The target is a PLAT domain-containing protein from Bacillus.

Target sequence: MGYYVDFKTGTVKDSGTDATVTLVIQDEQNKPHRFEISDTNGNCFESGSYTSFSLHPANDLGNINTINVSHDNTGTNPGWYLEFVIIRKDGEYWSFPYSGWISQNTSLSISLEKFPLPLSSNTIIKEIPKPKEEGLS

Starting nanobody, numbered sequentially along the chain: QVQLQESGGGLVQAGGSLRLSCAASGTILSDKPMGWYRQAPGKQREWVAGILSDGILIYADFVKGRFTISRDNAKNTVFLQMNSLKPEDTAVYYCNRLESGRDGEFAPWGKGTQVTVSS

Structure prediction before any mutation:
């Protein structure tokens, strides 16, 4: 399955992380699908970054309402300020705003609910940008 | 040299509306993920809204359907329509790229545009 996930890291000092990030997507049947993203380059989650990854779940996930984002608190200054996550497939997308820390002093694991589409725009872009980085498999 | 110029702010009563504009020079905005940020006195700059290169729109939770981001590629301009304004929306509003450059830097921040919402 051709899924993409976007992470937007905050712009303030020390927002970034070198920790290993884990994304869990609850599918339409509320079954978890786990994706581990290692920041081996040291630039996937640096402050100010906007990074896209390809995901290859075994099955169609259907409508995505809930995700979990966590990291293993490794590396120097591992706290991570996450602005939002976007998951995309075939011109469809699900957005998960947060604007908060994922850190030892707050929580190393957060659950995010899909942002409802509150606006009248029905424009769905069918062409999805290619991911900048491959962080999985 | 990239320059971003915000405009459209002002003083408005609670419940009112404003439309902010972000004009760019030295870059083309139509293929860039762009965002609006705001900063109230004594607070850190916070993300408000984003428009991606493929037209996907995303908003911070506090927006709650009140703001709409858009762009006009012919004018190289990004907009923020703000409706149902609240006193807590009082801040200087800035636009910038959502994606930092290769060296981890955003475009230079503009002066911003002041939005003041009276009760």
């Amino acid at each position: 399955m051709g899924y993409y996930v976007d992470f937007k890291t905050g712009t303030v000092k020390d927002s970034g992380t070198d920790a290993t990030v884990t994304l869990v997507i609850q599918d339409e049947q509320n079954k978890p699908h786990r994706f581990e993203i290692s920041d081996t380059n040291g630039n996937c989650f640096e402050s100010g970054s906007y990074t896209s990854f390809s995901l290859h779940p075994a099955n169609d996930l259907g409508n995505i309402n809930t995700i979990n984002v966590s990291h293993d608190n490794t590396g120097t200054n591992p706290g991570w300020y996450l602005e939002f996550v976007i998951i995309r497939k075939d011109g469809e997308y699900w957005s998960f705003p947060y604007s908060g820390w994922i850190s030892q002093n707050t929580s190393l694991s957060i659950s995010l609910e899909k942002f409802p589409l509150p606006l009248s725009s029905n424009t769905i872009i069918k062409e999805i940008p290619k991911p900048k980085e491959e962080g999985l498999s | 040299q990239v320059q971003l110029q915000e405009s459209g702010g002002g003083l408005v009563q609670a419940g009112g509306s404003l439309r902010l504009s972000c004009a760019a020079s030295g870059t083309i905005l139509s293929d860039k993920p762009m965002g609006w940020y705001r900063q109230a006195p004594g607070k850190q700059r916070e993300w408000v809204a984003g428009i991606l290169s493929d037209g996907i729109l995303i908003y911070a939770d506090f927006v709650k359907g009140r703001f709409t981001i858009s762009r006009d590629n012919a004018k190289n301009t990004v907009f923020l329509q703000m409706n149902s304004l609240k006193p807590e929306d009082t801040a200087v509003y800035y636009c910038n790229r959502l994606e930092s450059g290769r060296d981890g830097e955003f475009a230079p921040w503009g002066k911003g545009t002041q939005v003041t919402v009276s009760s």

All structures and outcomes here are a model's predictions, plausible but untested by experiment.

## Mutant 1: G101S and F106L

Both mutations are in the binder's CDR3, where Gly101 makes no lasting contact and Phe106 rests against target Thr11 and Gly48. The modelled interface is more stable afterward, and both are carried forward. Leu106 keeps only the Thr11 contact, and Ser101 finds no steady partner. The contacts do not explain the gain, and neither mutation can be credited alone.

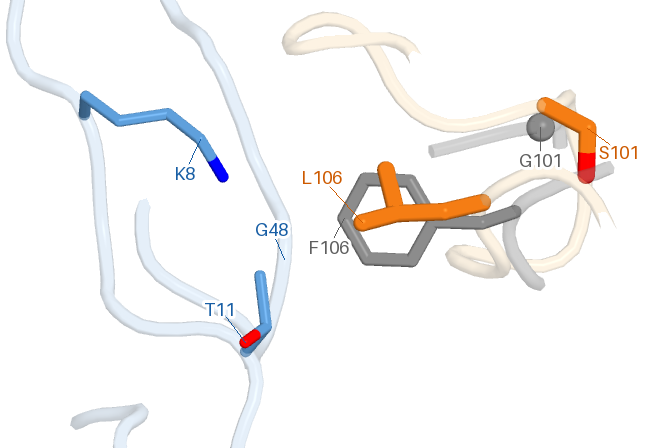
F106L and G101S near target Lys8, Thr11 and Gly48, with old side chains in gray, new ones in orange and target residues in blue. In every panel, a dashed line is a polar contact in that particular model; a bond that most other predictions lack is treated as absent in the text.

## Mutant 2: I58V

Ile58 in CDR2 lies against the target's strand residues Phe84, Ile86 and Ser95. Shortening it to valine is predicted to help binding, and the mutation is kept. Val58 lets go of Ser95 but holds Phe84 and Ile86, suggesting that this hydrophobic pair is what matters and that a small branched side chain covers it well enough.

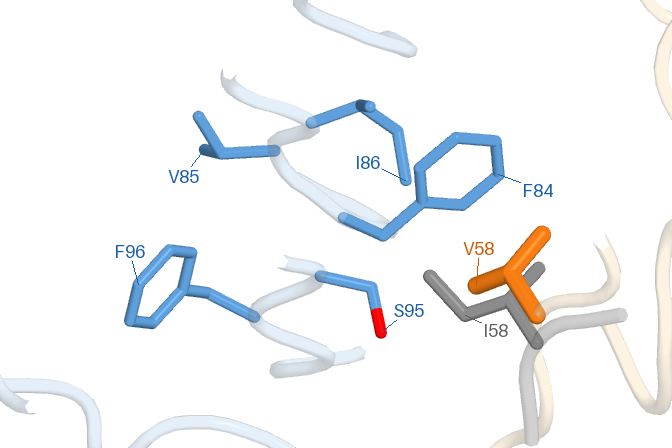
I58V beside target Phe84, Ile86 and Ser95.

## Mutant 3: L98I and E99Y

In CDR3, Leu98 touches target Lys8 and Glu99 touches target Tyr50. This mutant brings a large loss of predicted affinity and is dropped. The binder shifts, with Ile98 still on Lys8 but Tyr99 against target Gly48 and Ser49 instead of Tyr50. Either branching near the backbone at 98 or a bulky ring at 99 may fit poorly.

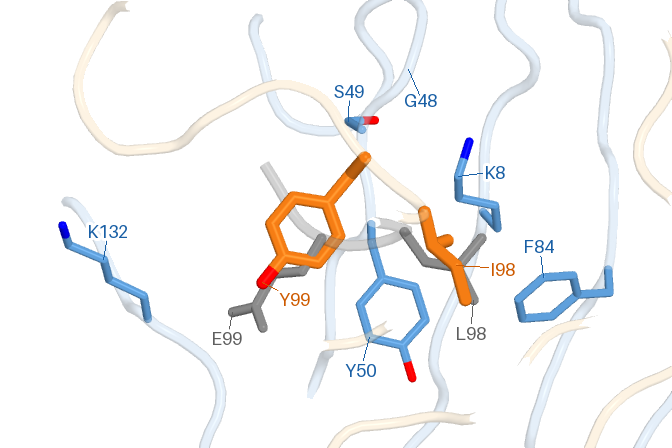
L98I and E99Y with target Lys8, Gly48, Ser49 and Tyr50.

## Mutant 4: D54Q and S100W

Asp54 in CDR2 forms a salt bridge with target Arg88, while Ser100 in CDR3 grazes target Gly48 and Ser49. With both mutations, the binder is expected to grip far more loosely than the best design so far, so neither is kept. The model cannot place it reliably. Glutamine removes a charge and tryptophan may crowd the target surface, but their effects cannot be separated.

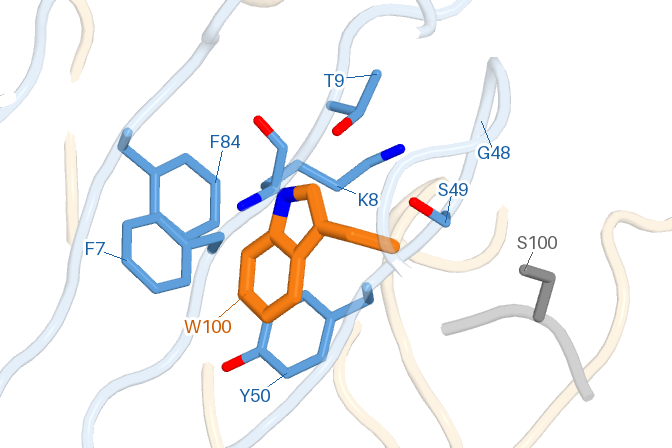
S100W laid onto the earlier design's pose, near target Lys8, Gly48, Ser49 and Tyr50.

## Mutant 5: P33H and E99D

Pro33 in CDR1 has no regular partner, and Glu99 in CDR3 leans on target Tyr50. Predicted affinity is improved, making this the best design so far. His33 and Asp99 both meet Tyr50. Elsewhere, framework Tyr37 gains contact with target Thr11, and binder Leu98 adds a backbone hydrogen bond to target Lys8. The histidine ring plausibly gives Tyr50 more surface to rest on, while the shorter aspartate may let CDR3 settle closer, though neither is tested alone.

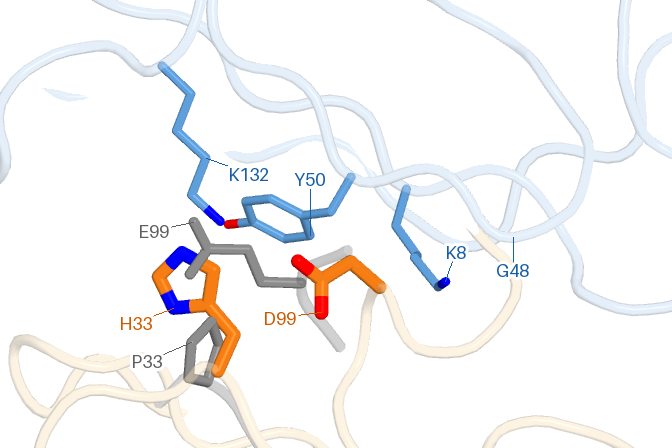
P33H and E99D around target Tyr50, with Lys8, Gly48 and Lys132.

## Mutant 6: D103K

Asp103 in CDR3 has no sustained contact with the target. After the charge reversal, the modelled interface is about as stable as before, and aspartate stays. Lys103 also lacks a partner, although the binder shifts and its Leu57 gains a backbone hydrogen bond to target Tyr93. Charge here seems to matter little.

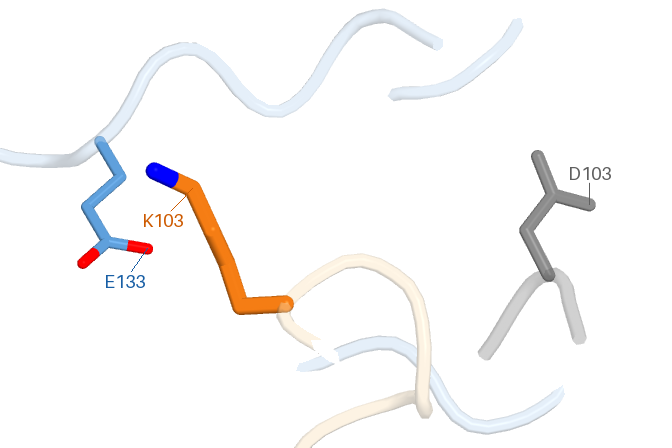
D103K near target Glu133, with the old binder laid onto the new pose.

## Mutant 7: H33E

The binder's His33 sits against target Tyr50. Glutamate in its place is predicted to hurt binding severely and is not adopted. No reliable bound arrangement emerges. This single mutation shows that position 33 is sensitive, perhaps because glutamate both removes the ring and adds a negative charge near binder Asp99, which shares the same tyrosine.

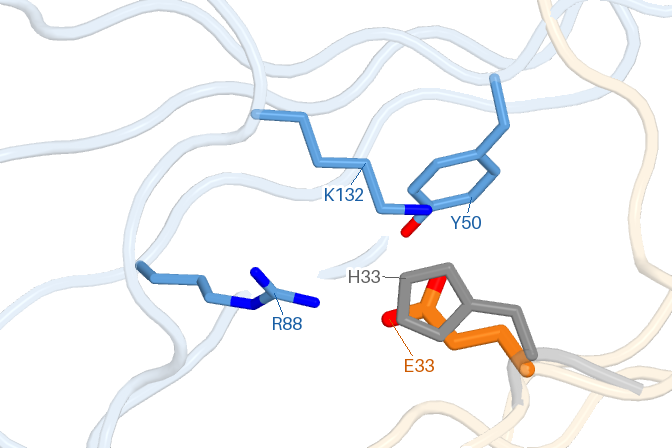
H33E laid onto the earlier design's pose, with target Tyr50, Arg88 and Lys132.

## Mutant 8: V58I and S100T

Binder Val58 covers target Phe84 and Ile86, and binder Ser100 brushes target Gly48. Predicted affinity comes out about level, so the design is unchanged. In a shifted pose, Ile58 regains target Ser95 and Thr100 hydrogen-bonds to the Gly48 backbone. Binder Ser101 reaches target Glu46, while binder Tyr59 leaves target Phe115. Since valine did better than isoleucine earlier, threonine may be offsetting a cost at 58.

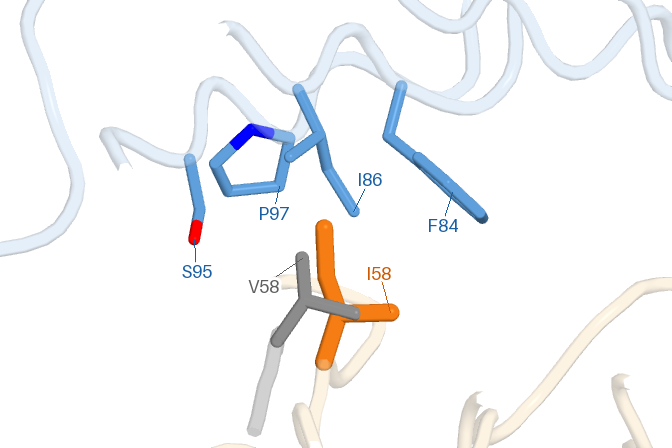
V58I beside target Phe84, Ile86, Ser95 and Pro97.

## Mutant 9: D54A and I56Q

In CDR2, Asp54 pairs with target Arg88 and touches Pro129, while Ile56 lies across target Arg88 and Tyr93. Predicted affinity is essentially unaltered, and the mutations are left behind. Ala54 has no steady contact, and Gln56 keeps only Tyr93. As the binder shifts, its Leu57 gains a backbone hydrogen bond to Tyr93, its Val58 reaches target Ser95, and its Leu98 stops packing against target Lys8. The new contacts may compensate for the missing salt bridge.

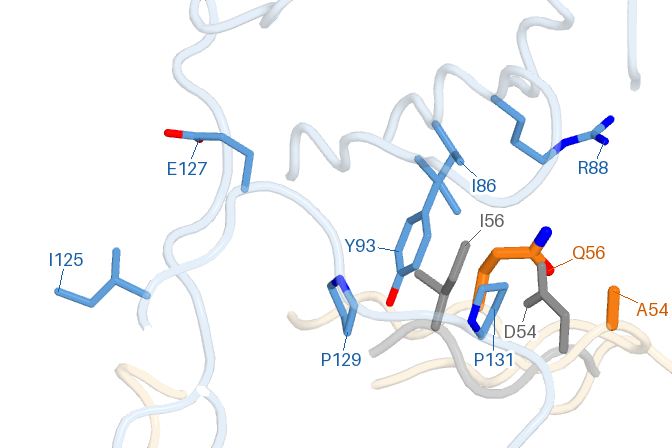
D54A and I56Q near target Arg88, Tyr93 and Pro129.

## Mutant 10: Y59R and L98F

Tyr59 in CDR2 touches the target's loop residue Phe115, and Leu98 in CDR3 holds target Lys8 through packing and a backbone hydrogen bond. The modelled interface becomes far less stable, and the mutant is discarded. Arg59 still meets Phe115. Phe98 spreads over target Lys8, Tyr50 and Phe84 but loses the hydrogen bond, and the shifted binder's Tyr37 leaves target Thr11. The larger ring may wedge the surfaces out of register, though Y59R could also be responsible.

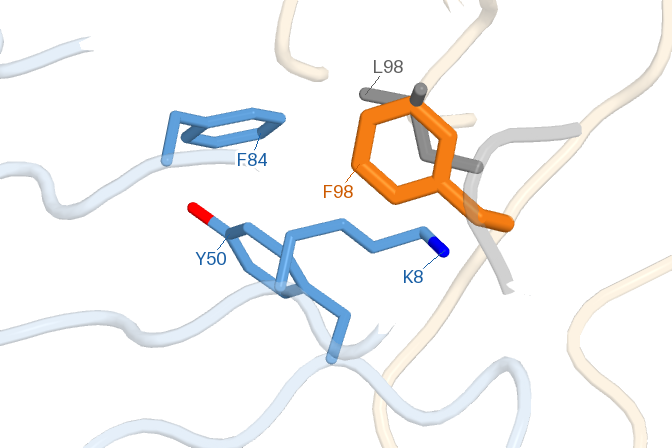
L98F among target Lys8, Tyr50 and Phe84.

## Mutant 11: S101G and L106P

In CDR3, Ser101 skims target Ser47 and Gly48, and Leu106 by now has no consistent contact. The mutated binder is expected to grip about as tightly as the best design so far, which stands. Gly101 just reaches target Glu46, and Pro106 remains unengaged. This stretch probably tolerates changes in backbone flexibility because it contributes little to the interface.

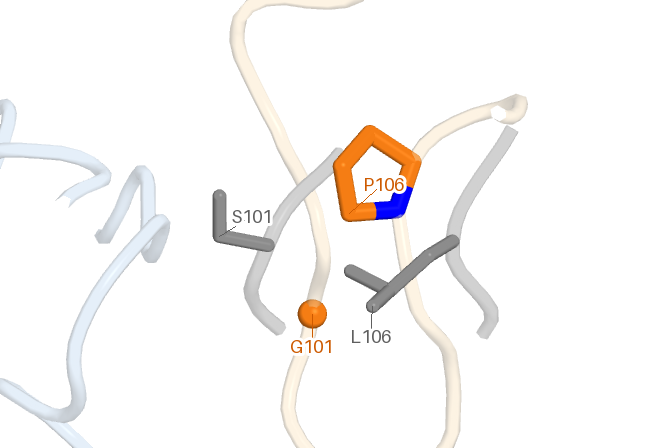
S101G and L106P, with the old binder laid onto the new pose and no target residue close enough to draw.

## Mutant 12: Y59G

The binder's Tyr59 rests on target Phe115. Removing its side chain is predicted to hurt binding, so tyrosine stays. Gly59 makes only glancing contact with target Pro97 and Phe115, the pose shifts, and binder Tyr37 loses target Thr11. Lost aromatic packing and a more flexible backbone are both plausible causes.

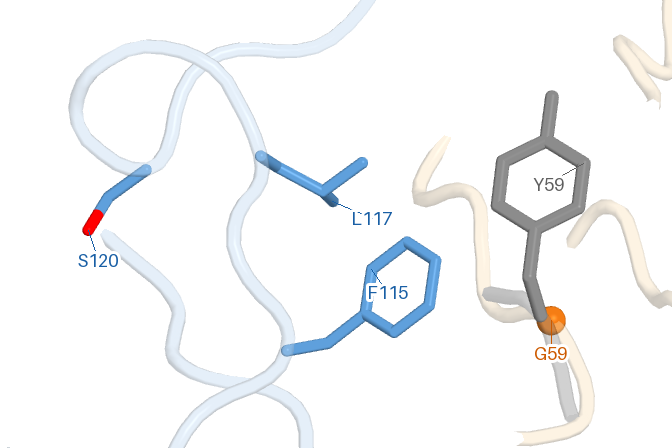
Y59G near target Phe115, Leu117 and Ser120.

## Mutant 13: D54K and I56M

Binder Asp54 and Ile56 share target Arg88, and also touch target Pro129 and Tyr93, respectively. The mutant shows a steep fall in predicted affinity and is set aside. There is no dependable pose from which to read contacts. Repulsion between Lys54 and Arg88 is a reasonable guess, but this pair alone cannot exclude an effect of methionine.

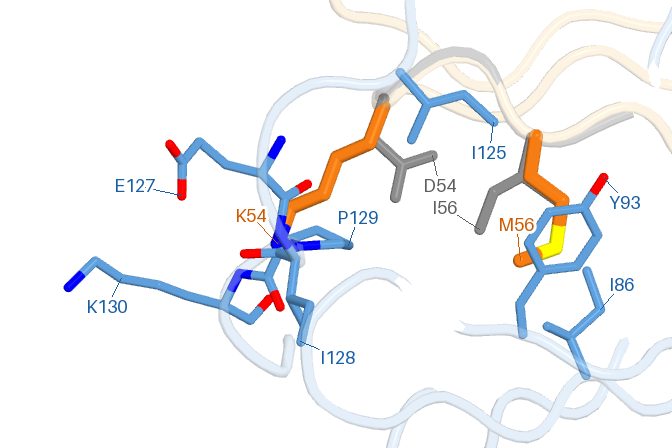
D54K and I56M laid onto the earlier design's pose, near target Tyr93, Glu127 and Pro129.

## Mutant 14: D54V and L98H

Binder Asp54 engages target Arg88 and Pro129, and binder Leu98 holds target Lys8. Once both are replaced, the computed grip is far looser than that of the best design so far, which is retained. The model settles on no convincing placement. Valine cannot form the salt bridge and histidine is more polar than leucine, so two separate parts of the interface may be weakened at once.

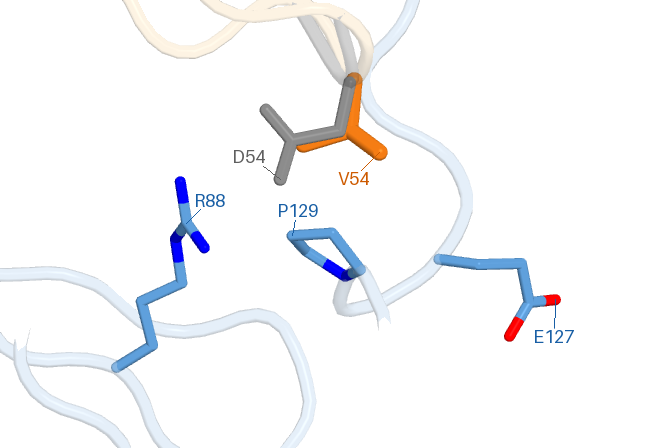
D54V laid onto the earlier design's pose, with target Arg88, Glu127 and Pro129.

## Mutant 15: I56M and S101R

Binder Ile56 contacts target Arg88 and Tyr93, while binder Ser101 lightly touches target Ser47 and Gly48. Predicted affinity is about the same, and neither mutation is taken up. Met56 keeps Tyr93, Arg101 grazes target Glu46, and a shift in pose breaks the salt bridge from binder Asp54 to Arg88. That bridge again looks dispensable, and the tolerance of methionine points to lysine as the likelier problem in mutant 13.

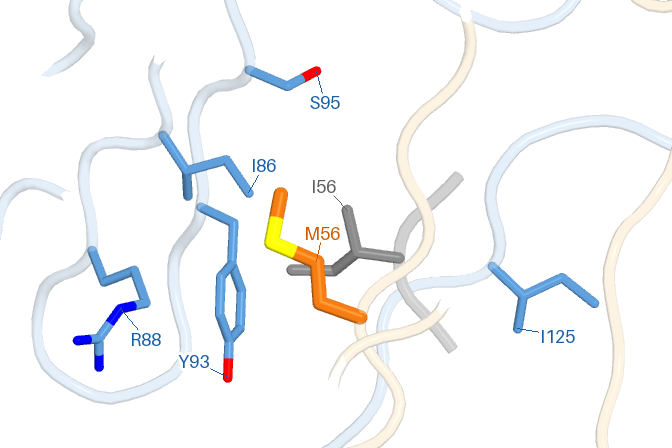
I56M beside target Ile86, Arg88 and Tyr93.

## Mutant 16: D54K and D103L

Binder Asp54 meets target Arg88 and Pro129, whereas binder Asp103 has no stable partner. The modelled interface is far less stable after these mutations, and they are not kept. The binder adopts a different pose, with Lys54 against target Glu113. Because position 103 tolerated an earlier change and both mutants with Lys54 fare badly, a positive charge facing Arg88 is the probable cause.

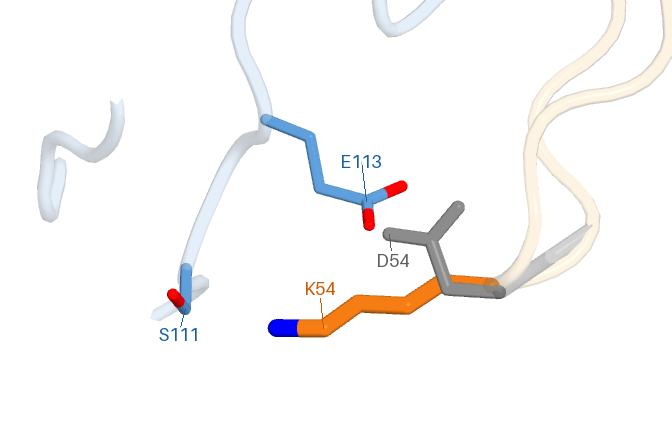
D54K near target Ser111 and Glu113, with the old binder laid onto the new pose.

## The resulting design and what the target favors

The best design overall is mutant 5, which carries P33H, I58V, E99D, G101S and F106L. It is predicted to bind far better than the starting nanobody, with a confidently modelled interface.

Final sequence: QVQLQESGGGLVQAGGSLRLSCAASGTILSDKHMGWYRQAPGKQREWVAGILSDGILVYADFVKGRFTISRDNAKNTVFLQMNSLKPEDTAVYYCNRLDSSRDGELAPWGKGTQVTVSS

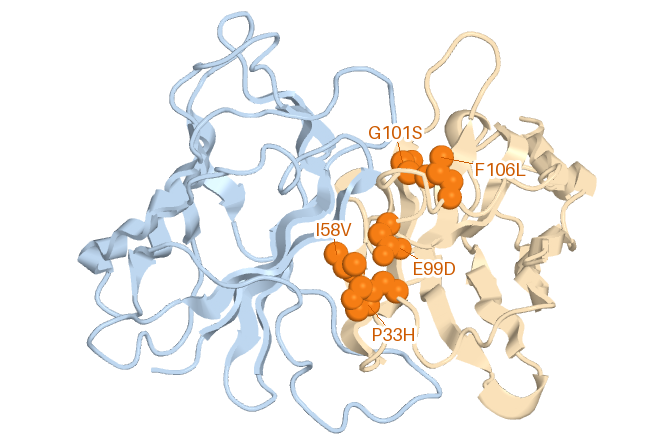
The whole final complex, with the target in pale blue, the binder in pale orange and side chains that differ from the start as orange spheres.

The predictions favor a binder that covers the target's strands with modestly sized side chains. Target Tyr50 is best served by binder His33, Leu52 and Asp99 together, and target Phe84 and Ile86 by a small hydrophobic residue at 58, with valine preferred in the direct comparison. Leucine at 98 suits target Lys8, and tyrosine at 59 suits target Phe115. The framework also takes part, although no mutation tests it: binder Tyr37, Gln44 and Asp61 meet target Thr11, Val12 and Pro97, respectively, and binder Trp47 lies on target Glu83 and Phe84.

Near target Arg88 and Tyr93, the predictions support keeping binder Asp54 and Ile56, although the salt bridge can be lost without evident cost when the pose adjusts. Binder positions 101, 103 and 106 make little contact in the final design and appear the most permissive.

The clearest things to avoid in the binder are glutamate at 33, glycine at 59 and lysine at 54. The predictions also disfavor glutamine or valine at 54, isoleucine, phenylalanine or histidine at 98, and large aromatics at 99 or 100, though each of these is seen only alongside a second mutation.